# Fitting a minibinder to a halobacterial GIY-YIG protein

The surface this binder covers is built mostly from loops. It offers a glycine-rich turn with an exposed proline and phenylalanine, a histidine beside a tryptophan, a pair of arginines on a helix, and an acidic patch. It belongs to the target, a GIY-YIG domain-containing protein from Halobacteria.

Target sequence: MSGTYVLVIDVSRSTTIEVGALGDREFATGTYAYIGSAFGPGGFSRVDRHRELAAGDRETRHWHVDYLLGHPATRLERAITFPDADRECELADSLPGEFVSGFGASDCDCPAHLLATPGGDAVLEAALDEGGRLERE

Starting minibinder, 66 residues: QPPTRRQVRHVYDDAVDLADDTPLVERLVQERAREIAGGPEPTDAERYRAARAVWAELAAAEARRR

Backbone model:
Amino acid sequence: MSGTYVLVIDVSRSTTIEVGALGDREFATGTYAYIGSAFGPGGFSRVDRHRELAAGDRETRHWHVDYLLGHPATRLERAITFPDADRECELADSLPGEFVSGFGASDCDCPAHLLATPGGDAVLEAALDEGGRLERE
Amino acid sequence: QPPTRRQVRHVYDDAVDLADDTPLVERLVQERAREIAGGPEPTDAERYRAARAVWAELAAAEARRR
């Protein structure tokens, strides 16, 4: 199953994270939403990959979000999927939060794929209202 | 229809997800694409087919481990 997905990521303490070639970025304590797409043959198995990386079971850092998920101050709280929908930039514009400038946007037209949000419940409510499905595991 | 660059990237990235090794996937896809092309300059369509083949092989190996 393929589509767009949203990761709700908690940052438990203010920290500086080196995000690959993007360099050092400061992350305040709070909740972030990452918006990604999974239109390859593996589909939403990409979300399982994110969970494994967040759990410390993966070594490779390939995307900007890998550096965030792999940091000990962060935790992957939830994943919401939008099956059969290419809504990456649309959701980046409609979900509550402020863009983290340049994060994850090297290969699309929107300004960023990571939002600093007012909280995980606000993101979840908005994503479900947009037709998202809360993923279990 | 020819694949878009975005479609090629999605397949490539899925293969990286399975291998957990970006340089390995880069090598495997390039080697396969040159085999398909019969030469050193694969087209995007040939790269797409190569990436899908590499992904399929990695996915099969992953399934055997689980």

Every structure and outcome here is computed, and none rests on a binding measurement.

The binder's first helix makes most of the contacts, reaching from the target's acidic Asp86 and Glu88 past Pro41 to His62 and Trp63. Each variant is made from the best design so far and compared with it.

## 1. R9K, D14E and W55L

Consider R9K, D14E and W55L together. Do they raise, lower or preserve binding?

They lower predicted binding sharply, and the starting design stays. Originally, binder Asp14 rests on target Gly40 and Pro41, hydrogen-bonds to the Gly42 backbone and forms a salt bridge with Arg46. Binder Trp55, in the third helix, also covers Pro41, while binder Arg9 grazes target Asp107. The variant cannot be placed reliably, and no single mutation can be blamed.

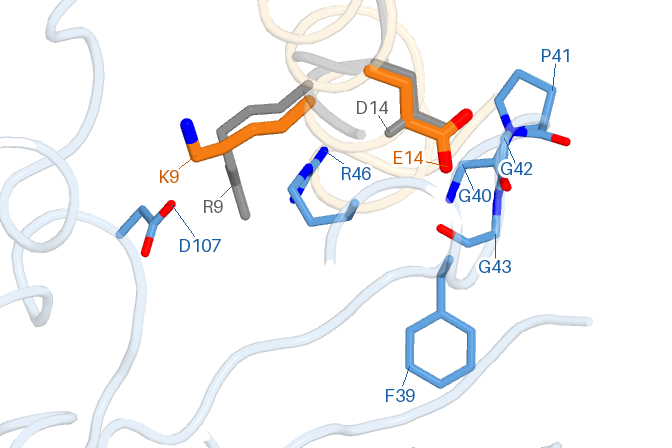
D14E and R9K are laid onto the earlier pose near target Gly42, Arg46 and Asp107, with old side chains gray, new ones orange and target residues blue. Here and below, any dashes link polar atoms that lie close in one sampled model; the text counts only contacts that most of the models share.

## 2. D14L

Is D14L likely to hurt the interaction?

Yes, the predicted damage is large, and the mutation is dropped. No dependable complex emerges. Leucine branches like aspartate, but its side chain can neither hydrogen-bond to target Gly42 nor pair with Arg46, which suggests that this site needs a small polar group.

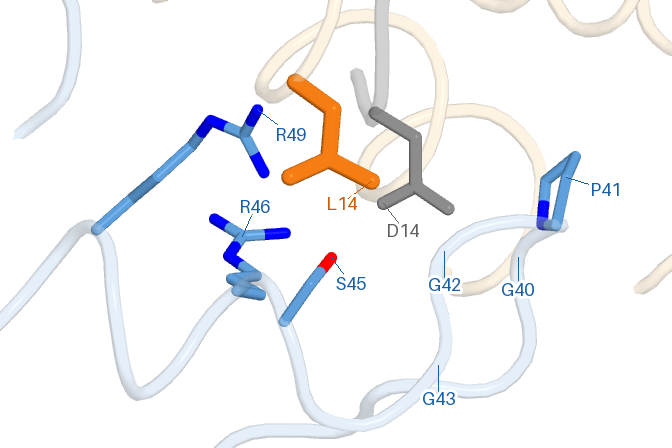
D14L is shown with target Gly40, Pro41, Gly42 and Arg46.

## 3. H10F, V11H and V16D

What is your best estimate: do H10F, V11H and V16D strengthen, weaken or preserve binding?

They greatly weaken it, by this prediction, and are discarded. In the starting helix, His10 lies against target Ser37 and Phe39, Val11 against Pro41, and Val16 against His62. Replacing both valines with polar residues may spoil their packing against these rings, but the variant yields no trustworthy structure to check.

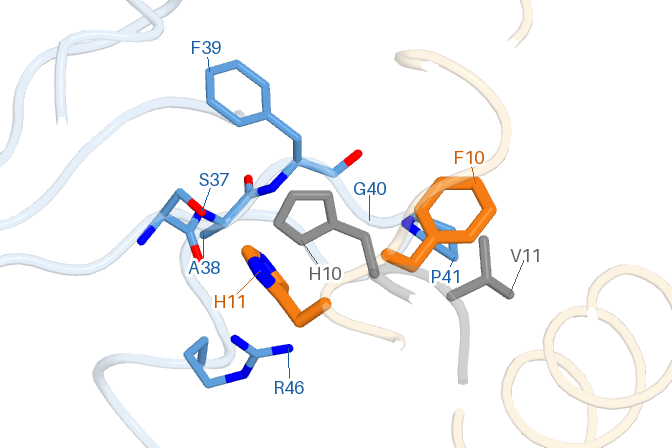
H10F and V11H are laid onto the earlier pose beside target Ser37, Phe39 and Pro41.

## 4. H10G, V11N and D14E

Do H10G, V11N and D14E make a better or a worse binder?

A far worse one is predicted, so the starting design stands. Its placement is uncertain, and all three mutations face the target's Ser37 to Gly42 stretch. Glycine removes a packing side chain and can loosen a helix, asparagine makes a nonpolar contact polar, and glutamate may overshoot the Gly42 backbone.

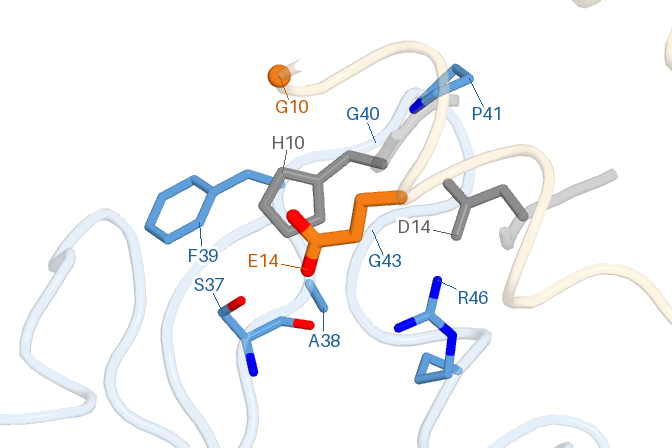
D14E and H10G are laid onto the earlier pose near target Ser37, Phe39, Pro41 and Arg46.

## 5. H10E, D14L and R52F

Consider H10E, D14L and R52F. Does binding rise, fall or hold?

Predicted binding falls steeply, and none is kept. The variant finds no convincing position on the target. D14L alone has that effect, so little can be learned about glutamate facing target Ser37 and Phe39, or about phenylalanine replacing the third-helix Arg52 that skims target Pro41.

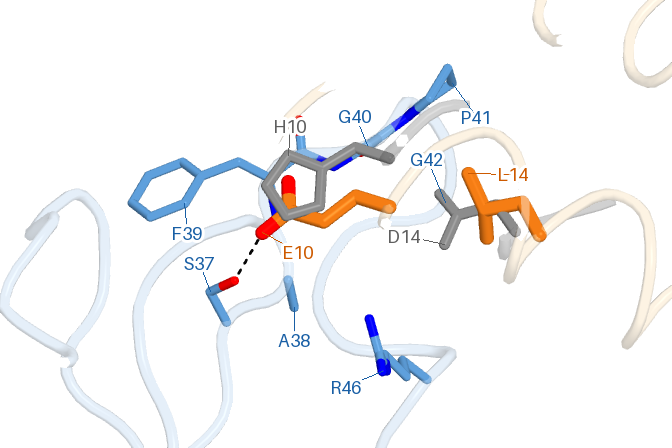
H10E and D14L appear with target Ser37, Phe39, Gly42 and Arg46.

## 6. R66H

Would you expect R66H to hurt the interaction?

No, it is predicted to stay about the same, and the mutation is not adopted. Position 66 is the binder's last residue, where neither arginine nor histidine keeps a lasting contact with the target.

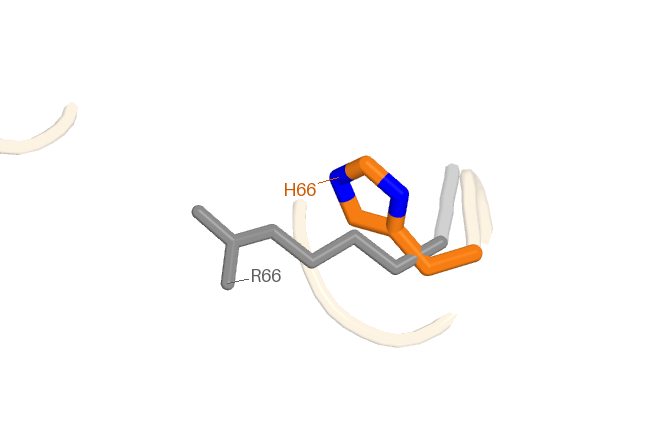
R66H is shown with the old binder laid onto the new pose and no target residue near enough to draw.

## 7. R52M

By your estimate, does R52M strengthen, weaken or preserve binding?

It strengthens predicted binding, and this becomes the best design so far. Arginine only brushes target Pro41, whereas methionine settles against it. A flexible, uncharged side chain plausibly suits the nonpolar proline ring better. Elsewhere, binder Val16 gains contact with target Trp63, and binder His10 leaves Ser37. Binder Asp20 gives up backbone-mediated hydrogen bonds with target Glu59 and Thr60 and gains a bond to His62.

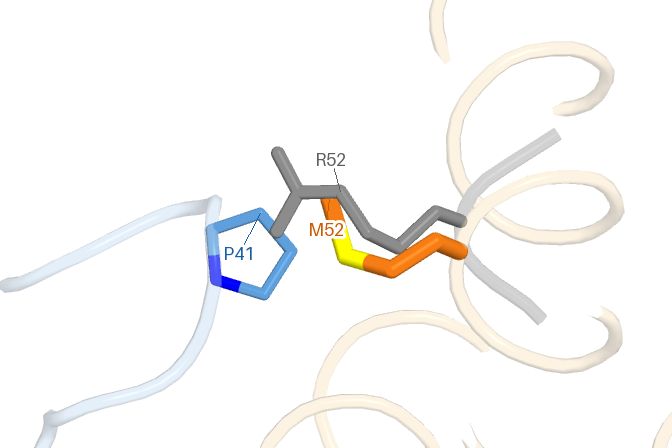
R52M is shown beside target Pro41.

## 8. R5K, D14P and M52K

Is the binder better or worse with R5K, D14P and M52K?

It is predicted to be much worse, so the R52M design stays. No reliable complex is modelled. Proline at 14 would remove the hydrogen bond to target Gly42 and may distort the first helix, while lysine at 52 returns a charge to the vicinity of Pro41. Binder Arg5 has no consistent contact to lose.

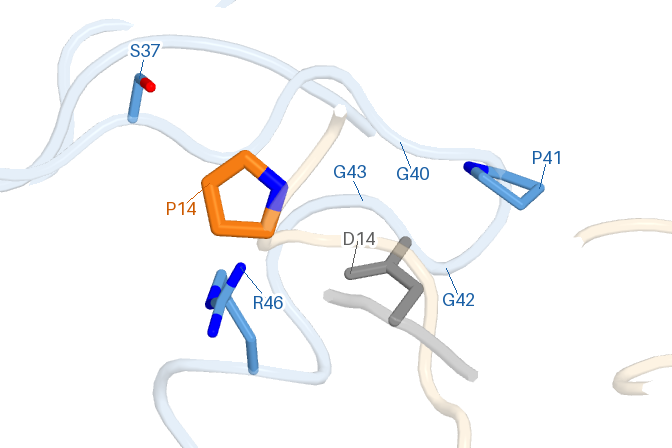
D14P is laid onto the earlier pose near target Gly40, Pro41 and Gly42.

## 9. T22M

Consider T22M. Does it raise, lower or preserve binding?

It roughly preserves predicted binding and is not carried forward. Thr22, in the binder's second helix, hydrogen-bonds to target His62, whereas methionine lies against His62 and Trp63. The new packing seems to offset the lost bond.

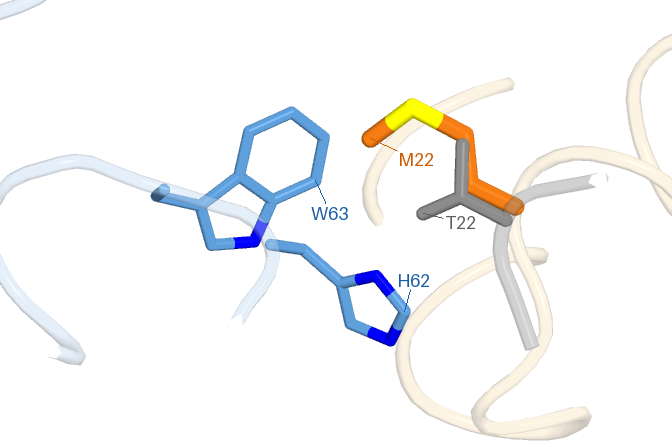
T22M appears with target His62 and Trp63.

## 10. D14Q, L18E and D20S

Are D14Q, L18E and D20S likely to hurt the interaction?

Yes, the predicted loss is severe, and all are dropped. The variant has no well-defined placement. Glutamine lengthens and neutralizes the side chain at target Gly42. Serine cannot keep the salt bridge that Asp20, in a binder loop, makes with target Arg58, and may not reach His62. Binder Leu18 has only a glancing contact with Arg49 to lose. Position 14 is a plausible cause, though it is not isolated here.

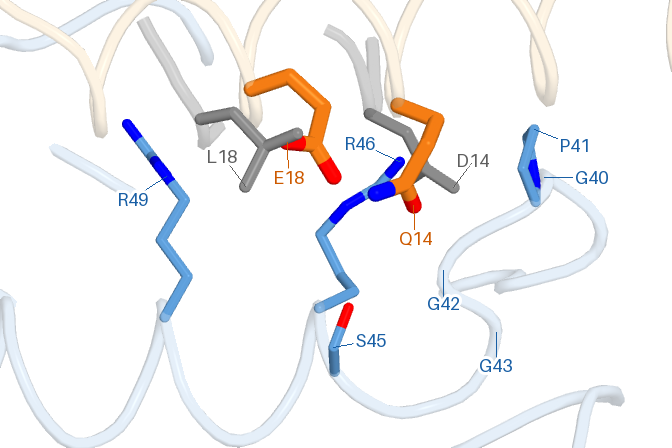
D14Q and L18E are shown near target Gly42, Arg46 and Arg49.

## 11. V11L

What would you estimate for V11L: stronger, weaker or unchanged binding?

Predicted binding is weaker, so valine stays. Both side chains meet target Pro41, but with leucine present, binder Met52 loses its contact there, although binder His10 regains Ser37. The larger residue may crowd methionine away from the proline they share.

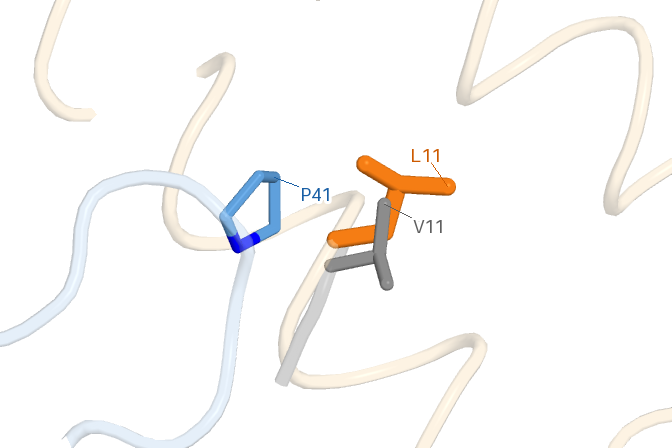
V11L is shown next to target Pro41.

## 12. H10N, D13Q and T22K

Do H10N, D13Q and T22K give a better or a worse binder?

They give a better predicted binder, which becomes the best design so far. Where His10 simply leans on target Phe39, Asn10 hydrogen-bonds to the Ser37 and Phe39 backbones and the Ser37 side chain, while fitting against both residues and Ala38. An amide can both donate and accept hydrogen bonds, which suits exposed backbone.

Binder Gln13 replaces a salt bridge to target Arg46 with packing and stays against Trp63. Binder Lys22 exchanges the His62 hydrogen bond for contact with His62 and Trp63. Binder Arg6 also gains packing, while Arg9 loses a salt bridge to target Asp107. Asn10 is an appealing explanation, but the credit belongs to the set.

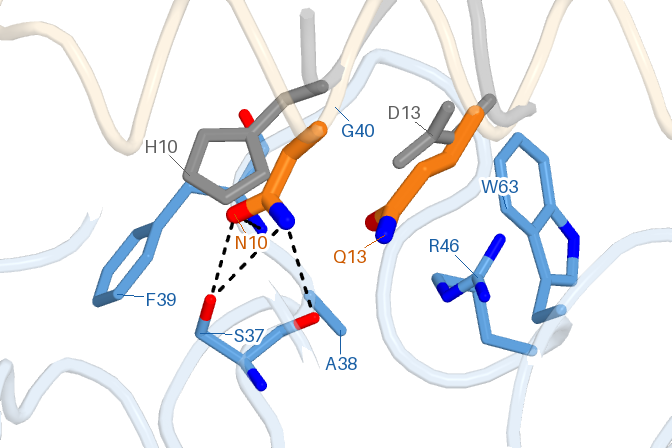
H10N and D13Q appear with target Ser37, Phe39, Arg46 and Trp63.

## 13. Q7T

Consider Q7T. Does binding rise, fall or hold?

Predicted binding holds about level, and the best design so far is unchanged. Glutamine and threonine at this first-helix position both merely graze target Phe39, so there is probably little to gain or lose.

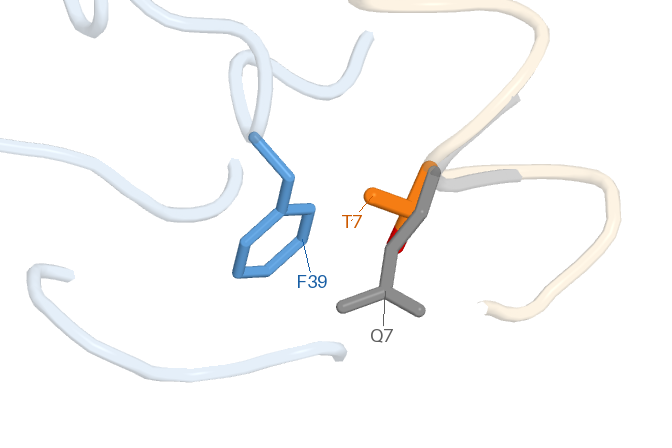
Q7T is shown near target Phe39.

## 14. Q7T, D17E and A33L

Would Q7T, D17E and A33L together hurt the interaction?

No, they are predicted to help, and all are carried forward. Binder Glu17 keeps aspartate's salt bridges to target Arg46 and Arg49 and its hydrogen bond to Trp63, and adds packing against Arg46 and Trp63. Target Arg46 also gains a hydrogen bond from binder Gln13 and loses its salt bridge with Asp14.

Q7T alone changes little, and position 33 in the second helix makes no sustained contact. Glutamate's extra reach is therefore the likeliest explanation, although an indirect effect of Leu33 remains possible.

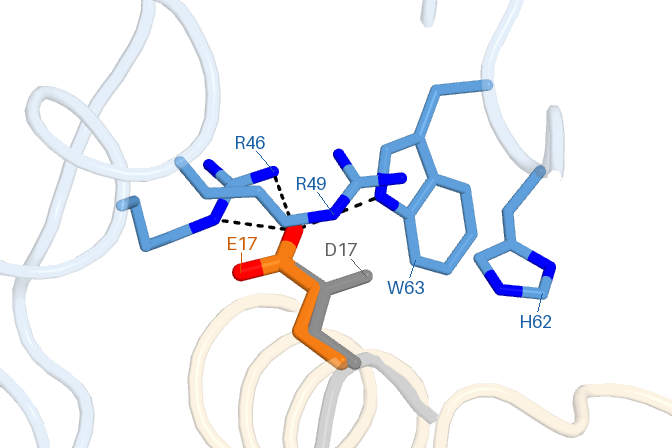
D17E is shown with target Arg46, Arg49, His62 and Trp63.

## 15. T7W, N10Q and V11T

By your best estimate, do T7W, N10Q and V11T strengthen, weaken or preserve binding?

They weaken predicted binding greatly and are rejected. Binder Trp7 gains packing against target Phe39, but Gln10 loses the hydrogen bonds to Ser37 and the close fit on Ala38 and Phe39, keeping the bond to the Phe39 backbone. Binder Thr11 still meets Pro41. The longer amide and a hydroxyl beside the proline may both fit poorly.

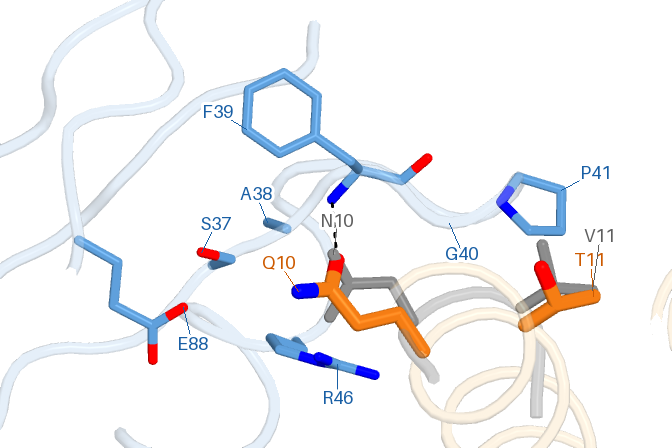
N10Q and V11T appear beside target Ser37, Ala38, Phe39 and Pro41.

## 16. R9V, N10M and D14G

Do R9V, N10M and D14G turn this into a better or a worse binder?

The prediction is a far worse binder, and none is kept. Binder Arg9 hydrogen-bonds to target Ser37, pairs with Glu88 and rests on Ala105, whereas valine only contacts Asp107. Binder Met10 touches Ser37 and Phe39 without asparagine's hydrogen bonds, and Gly14 loses its hold on the Gly40 to Gly42 turn. These combined polar losses probably explain the drop.

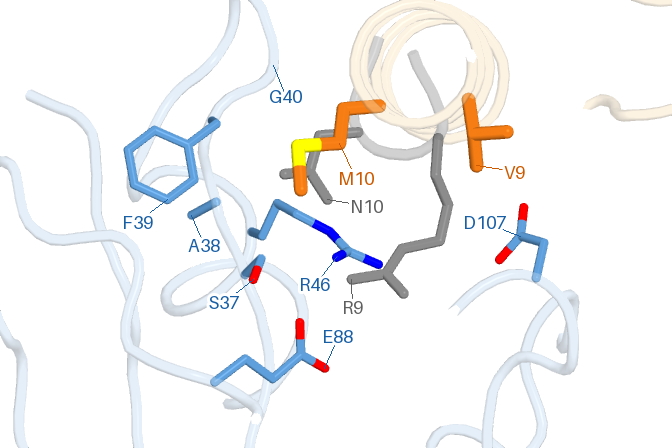
N10M and R9V are shown with target Ser37, Phe39, Glu88 and Asp107.

## What this target wants from a binder

The overall best is variant 14, carrying Q7T, H10N, D13Q, D17E, T22K, A33L and R52M. It is predicted to bind far better than the starting design, and its interface is modelled with confidence.

Its sequence: QPPTRRTVRNVYQDAVELADDKPLVERLVQERLREIAGGPEPTDAERYRAAMAVWAELAAAEARRR

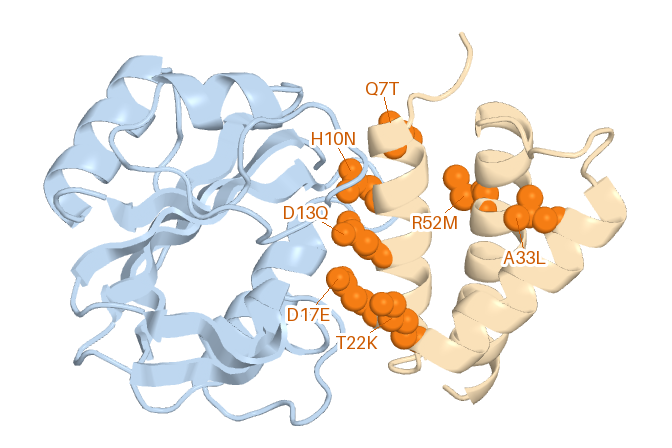
The whole complex shows the target in pale blue and the binder in pale orange, with side chains that differ from the start as orange spheres.

The predictions favor short polar side chains against the target's Ser37 to Gly42 backbone: asparagine at binder position 10 and aspartate at 14. Every variant replacing Asp14 fares far worse, though only leucine is tested alone. Around target Pro41, they favor nonpolar packing from a compact Val11 together with Met52 and Trp55.

The best model also matches charges, with binder Arg6 and Arg9 at the acidic patch and Glu17 at target Arg46 and Arg49. Binder Tyr12, Gln13, Val16 and Lys22 cover the His62 and Trp63 patch, while Asp20 hydrogen-bonds to Thr60 and His62. Much of this rests on grouped mutations or on contacts alone.

The predictions argue against replacing Asp14 or enlarging Val11 and, less directly, against a longer side chain in place of Asn10 or a polar one at position 11.